# Recognizing the toxin CcdB with a helical minibinder

A tryptophan, with its broad indole ring, stands in a loop of the toxin CcdB from Sphingomonadales. Beside it lie strands bearing nonpolar side chains, with charged residues around the edges. An 81-residue helical minibinder was varied against this site, one mutation at a time. All structures and outcomes described here were computed, and none was measured in the laboratory.

Target sequence: MAQFDVFRLDADTMVVDVQSDFHEGLRSRLTVPVQEVDVAGHRAKTRLNPIVVMNGQNFVVMTEWAASVPDGLLRQPVGSLADHRDVIIGAFDMLLTGF

Starting binder sequence: SLREAIRRVRERIREHFEREFGDEFRREFEDFLREFDREMEEFLRENAGEDEEELAARIYFKGVPMYMKFVKEVEELRARQ

Computed backbone of the complex, before any changes:
């Protein structure tokens, strides 16, 4: 598994792994829920909750809802958000510092 | 315990709701909580006997999309007013 891999935990539940690969020896990883959105019905884009694209679909990153999951749930990723790395890290900067 | 996991995400949801909406949509939120509780009881029955630590994480991440759908619905109601 690699940082920014996306996993489906249940039918309506997807998370992105945001934990650095430097920390791969831990038994759990920090993840963030991502939720598919229609652009027209979406809340205003914010730095804290950015919109990202995976497999041609839009998702909102629910940064403040981040939580750790056991490694056993992170099997067979369904995609990756690595090409949105800077936006996702920026959302955590906003969460942690307010900037 | 799994019921503690449900309680924690439920409380996190209530805190977010109160901060975002104050006194608005209280009836709608109570309807959401009844649906939330029904869905969580069904989830526990369907997954009885599975690993508890994994199930606790799944409970949290099940609750978040349910609540976000609710938030979208009430924001649409507010926009029509």

The tryptophan is the target's W65. In the starting model, the binder's helix 1 approached it through R12, I13 and H16, while helix 3 ran past it and across the strands. This design served as the first working design, and each variant was compared with the working design of its time.

## 1. A57T

The mutation A57T, in binder helix 3, brought a predicted loss. Alanine had rested against the target's V69. Threonine also reached P70 and L73, while the binder's E54 lost touch with P70. A branched side chain may crowd a spot where the helix lies close to the target.

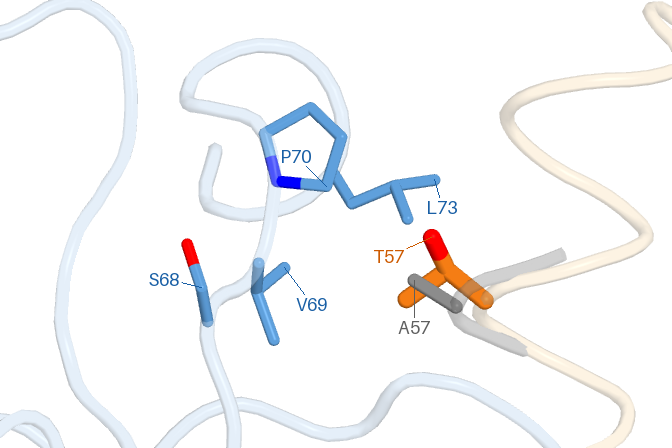
A57T beside target V69, P70 and L73, with the old side chain gray, the new one orange and target residues blue. Each close-up shows one of several predicted models, with close polar atoms joined by dashes; the text goes by what most predictions agree on, which may be fewer bonds.

## 2. E20R

Computed binding went down with E20R, in helix 1. Neither side chain made lasting contact with the target, although the binder's I13 drew back from target W65. The contacts offer no clear explanation for the cost of this charge reversal.

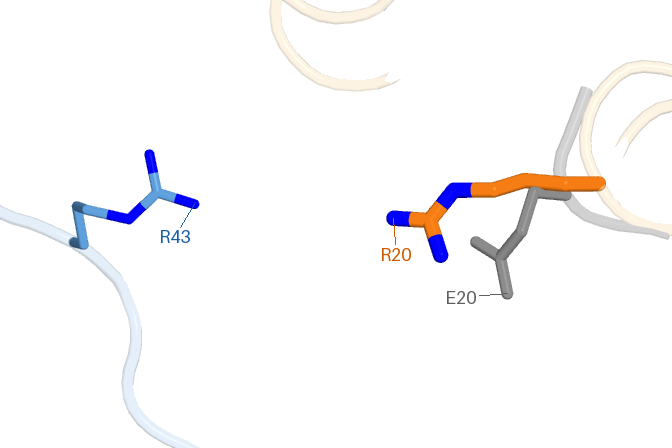
E20R with target R43.

## 3. H16R

H16R, also in helix 1, gave a predicted gain and became the working design. Like histidine, arginine lay against target W65, but it added a salt bridge to E64, despite approaching the positive R43. Elsewhere, the binder's F43 met target D10 and its K72 reached D38 and V39, while its I13 loosened from W65. With several contacts shifting together, the salt bridge could not be singled out as the cause.

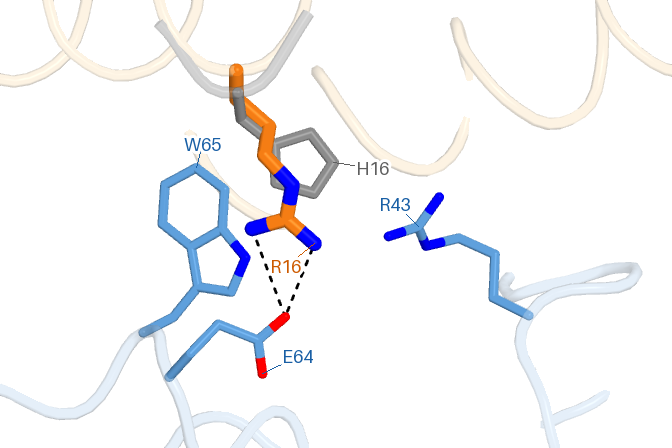
H16R with target R43, E64 and W65.

## 4. E53N

E53N left computed binding about level, and the working design stood. In helix 3, glutamate had leaned on the target's P70, which the shorter, neutral asparagine only grazed. Neither that contact nor the charge seemed to matter much.

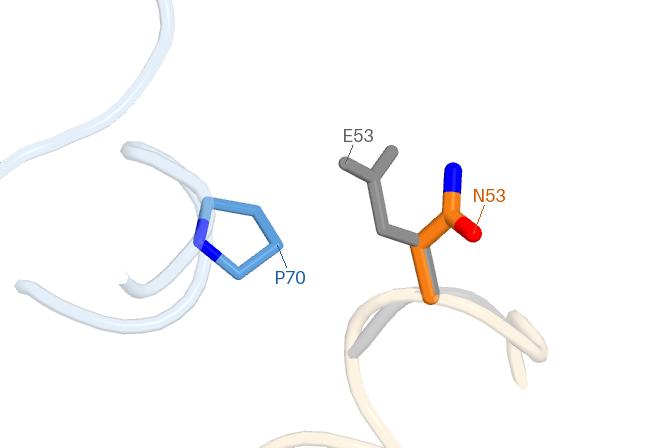
E53N next to target P70.

## 5. K62I

A large predicted loss followed K62I, in helix 3. Lysine had only brushed target T13, whereas isoleucine pressed against D10, and the binder's F61 lost contact with T31. Exchanging a positive side chain for a hydrocarbon beside an aspartate plausibly left the acid in less favorable surroundings.

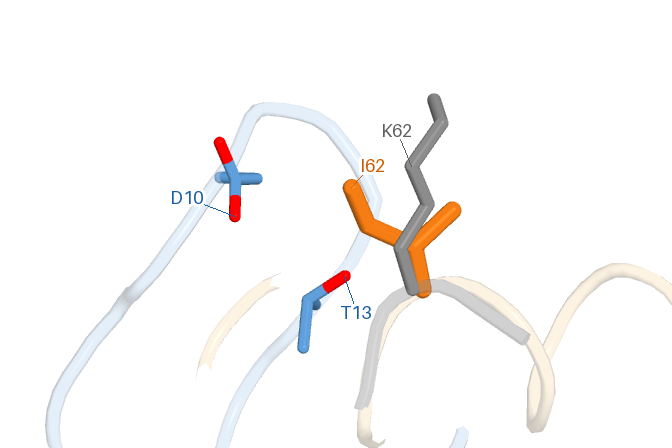
K62I near target D10 and T13.

## 6. F61M

With F61M, the prediction hardly moved. The phenylalanine, in helix 3, had covered a largely nonpolar patch formed by the target's L9, V15, T31, P33, A67 and V69. Methionine reached all of it except V69, suggesting that a flexible hydrophobic chain can stand in for the ring. The working design kept phenylalanine.

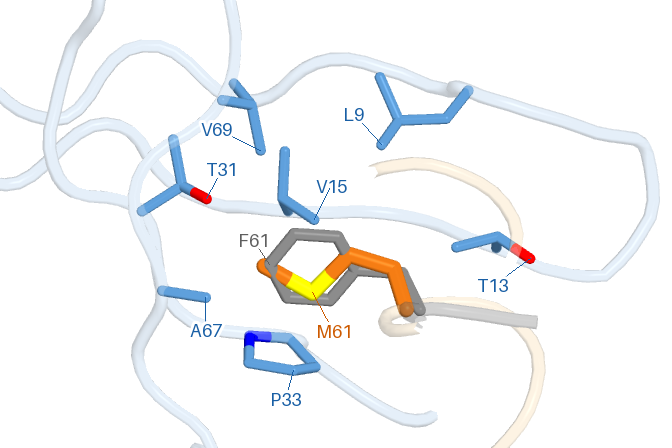
F61M among target L9, V15, T31, P33, A67 and V69.

## 7. I13S

I13S lowered computed binding. In the working design this helix 1 isoleucine made only glancing contact with target W65, as did the serine replacing it. The binder's F43 and K72 lost their target contacts. Isoleucine may support the binder's own helical core, which a small polar residue would do poorly.

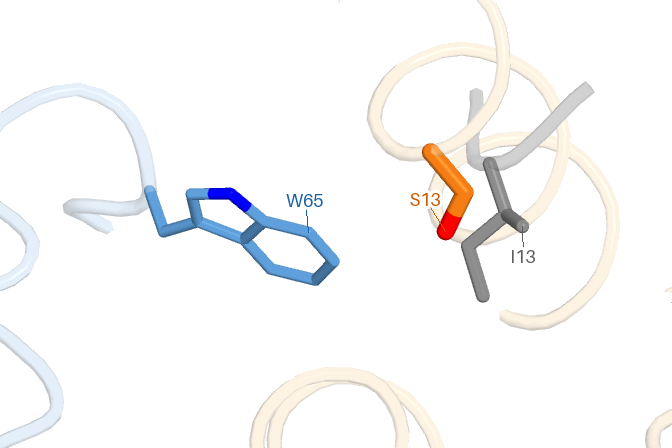
I13S near target W65.

## 8. Y60H

Y60H was predicted to be roughly neutral and was not carried forward. The helix 3 tyrosine had formed a hydrogen bond to the backbone of target W65 and nestled against W65 and A67. Histidine preserved these interactions, so a smaller ring with a polar group appeared sufficient.

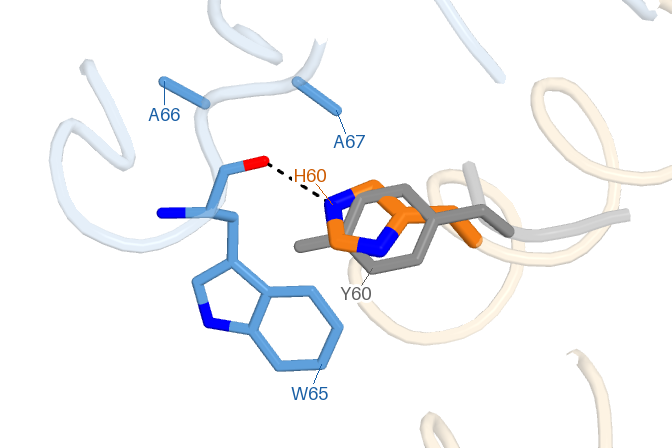
Y60H beside target W65, A66 and A67.

## 9. R58E

Computed binding fell sharply with R58E, in helix 3. Arginine had formed a salt bridge with target D10 and lain along L73. The variant could not be placed reliably on the target, so its contacts are unknown. Repulsion between the new glutamate and D10 is a likely contributor.

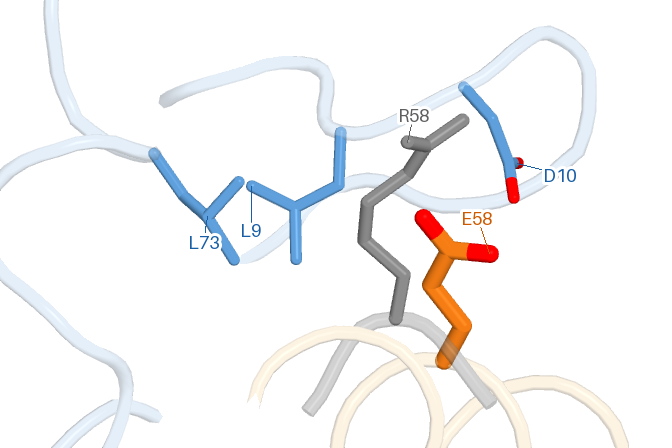
R58E with target L9, D10 and L73.

## 10. E54R

For E54R, the result was a predicted loss. This helix 3 glutamate had touched the target's P70, G72 and L73. Arginine retained G72 and L73 but left P70, and the binder's K72 parted from V39. These small shifts did not establish a cause.

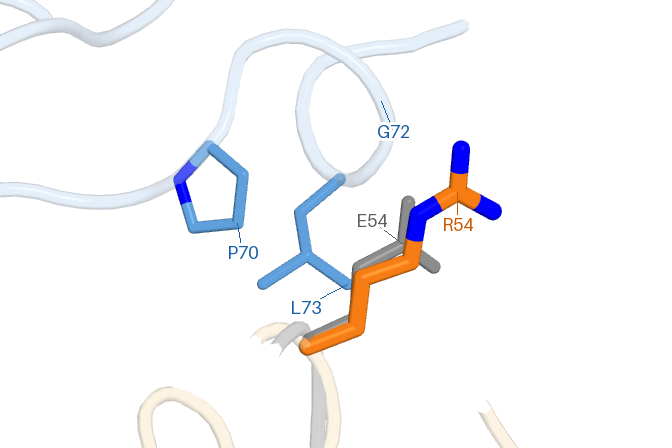
E54R beside target P70, G72 and L73.

## 11. R26E

R26E made little difference to computed binding and was set aside. The position lies in helix 2, where neither residue engaged the target, consistent with its tolerance of either charge.

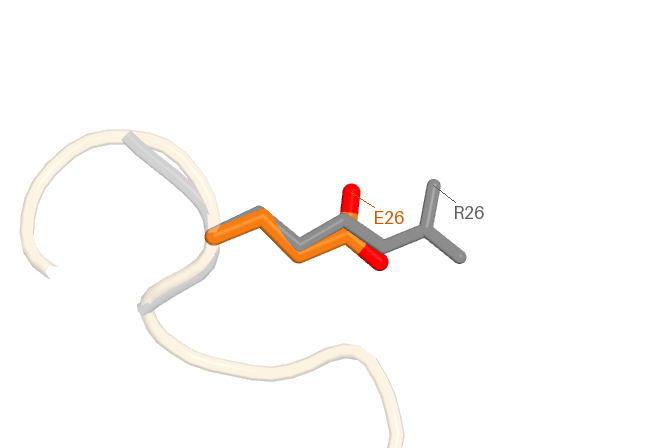
R26E, with no target residue close enough to be drawn.

## 12. Y60L

Y60L produced a large predicted loss. Leucine cannot hydrogen-bond through its side chain, so the link to the backbone of target W65 disappeared, and contact with W65 and A67 became marginal. Since histidine had been tolerated, the position seems to need a flat ring, a hydrogen-bonding group, or both.

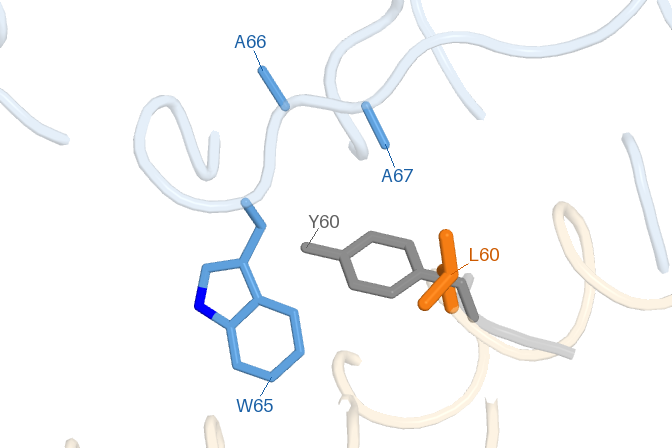
Y60L beside target W65, A66 and A67.

## 13. R16N

Computed binding held steady with R16N, and arginine stayed in the working design. Asparagine kept the contact with target W65 and gave up both the salt bridge to E64 and the closeness to R43, while the binder's I13 returned to W65. The salt bridge was thus apparently dispensable, perhaps because nearby repulsion offset it, and it cannot by itself explain the advantage over histidine.

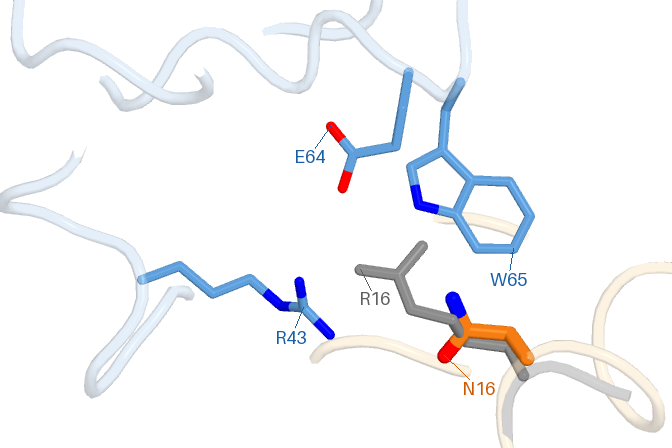
R16N with target R43, E64 and W65.

## 14. R27E

R27E yielded neither a clear predicted gain nor a loss, and was not kept. Like its neighbor in helix 2, this position had no persistent target contact with either charge.

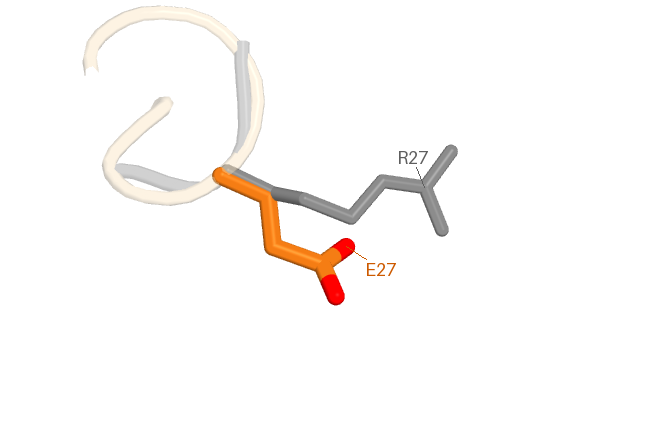
R27E, with no target residue near enough to be shown.

## 15. P65F

Computed binding went up with P65F, which joined H16R in the working design. The binder's helix 3 proline had merely skimmed the target's D12, T13 and Q35. Phenylalanine settled against these and also M14, P33 and V34, and the binder's M68 gained contact with Q35, though its V64 left P33. The ring probably filled an underused stretch of surface. Removing proline also restores a backbone NH, which may have steadied the helix.

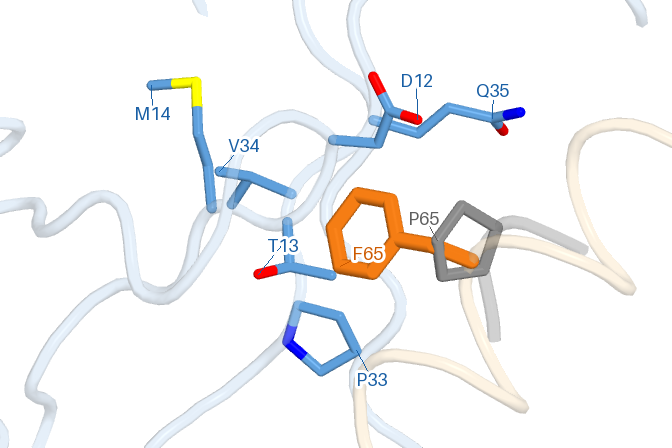
P65F against target D12, T13, M14, P33, V34 and Q35.

## 16. E75Q

E75Q had no appreciable effect on computed binding, so glutamate remained. Near the end of helix 3, it had formed a salt bridge with target R43, whereas glutamine found no stable partner. Ion pairs at the rim of an interface compete with water, which may explain the indifference.

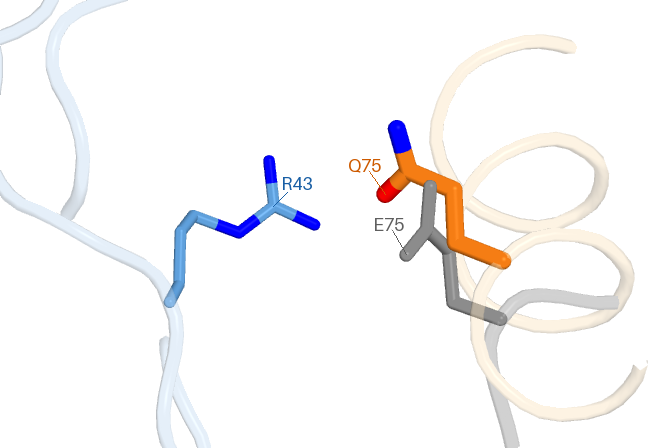
E75Q near target R43.

## 17. E54R

Introduced into the working design that now carried F65, E54R left the prediction essentially unchanged and was not adopted. Glutamate had touched target P70 and L73. Arginine kept both and added G72, but came near the like-charged R75. Retaining P70 may explain why the earlier predicted loss did not recur, though arginine offered no advantage in either setting.

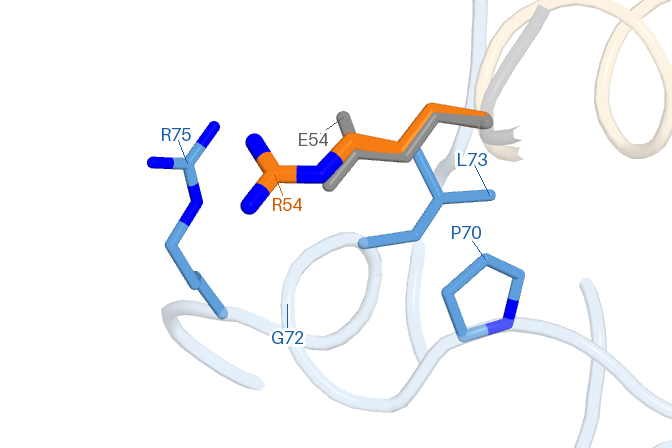
E54R with target P70, G72, L73 and R75.

## 18. R58Y

R58Y sent computed binding steeply down. Tyrosine maintained contact with target L73, touched L9 and formed a hydrogen bond to the L9 backbone, but the salt bridge to D10 was gone. Together with R58E, this points to the positive charge facing D10 as the feature that matters.

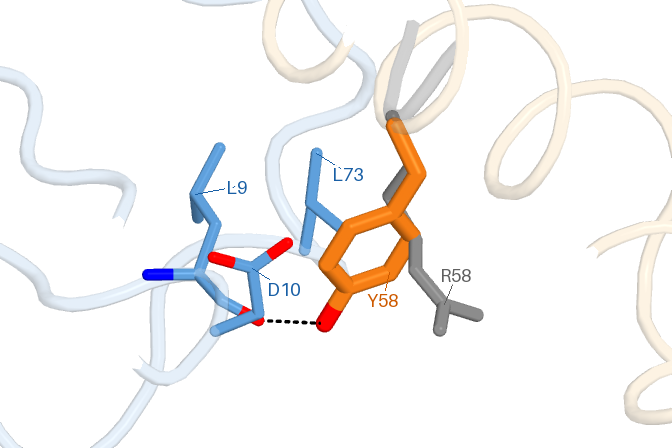
R58Y with target L9, D10 and L73.

## 19. A57L

The predicted loss from A57L was large. Like threonine, leucine extended beyond the target's V69 to P70 and L73. Meanwhile binder residues E54, R58 and F61 lost their contacts with P70, L73 and T31, respectively. The penalty grew with side-chain size, as expected if extra bulk wedges helix 3 away from the target.

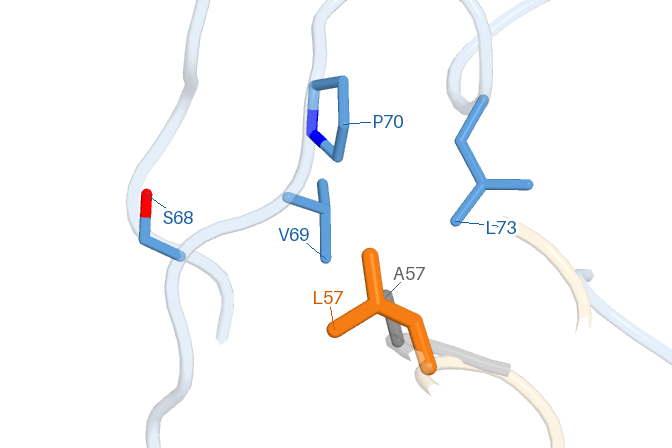
A57L beside target V69, P70 and L73.

## What the target asks of a binder

The best design overall was H16R/P65F. It showed a large predicted gain over the start, and its interface was modelled with confidence.

Final binder sequence: SLREAIRRVRERIRERFEREFGDEFRREFEDFLREFDREMEEFLRENAGEDEEELAARIYFKGVFMYMKFVKEVEELRARQ

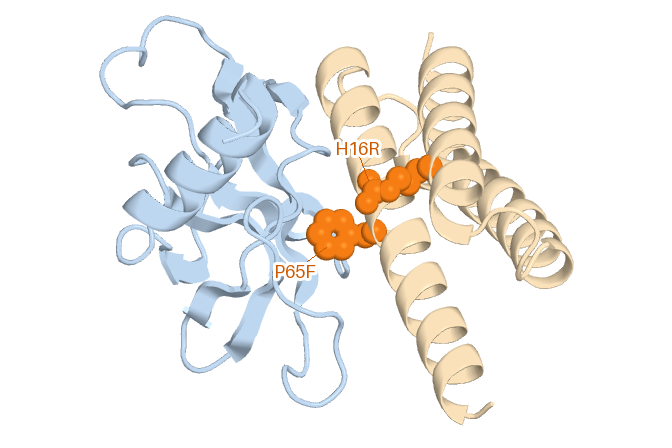
The final complex, with the target pale blue, the binder pale orange and the side chains that differ from the start as orange spheres.

The predictions favor an interface carried mainly by binder helix 3. They call for a small residue at 57 opposite target V69, and arginine at 58 opposite D10. Position 60 suits a hydrogen-bonding ring, tyrosine or histidine, beside target W65. The nonpolar patch around target V15 and P33 accepts phenylalanine or methionine at 61, while phenylalanine at 65 covers the adjoining surface from D12 to Q35. In helix 1, arginine or asparagine at 16 is preferred to histidine against target W65. The binder's R12, V64 and Y67 also flank that tryptophan but were never varied.

The predictions argue most strongly against bulk at binder position 57, loss of the positive charge at 58, leucine at 60 and isoleucine in place of K62. They also favor keeping I13 and E20, and give no reason to replace E54. Positions 26, 27, 53 and 75 tolerated the changes tried. Added contacts alone were a poor guide: a larger side chain raised computed binding at 65, where there seemed to be room, and lowered it at 57, where there seemed to be none.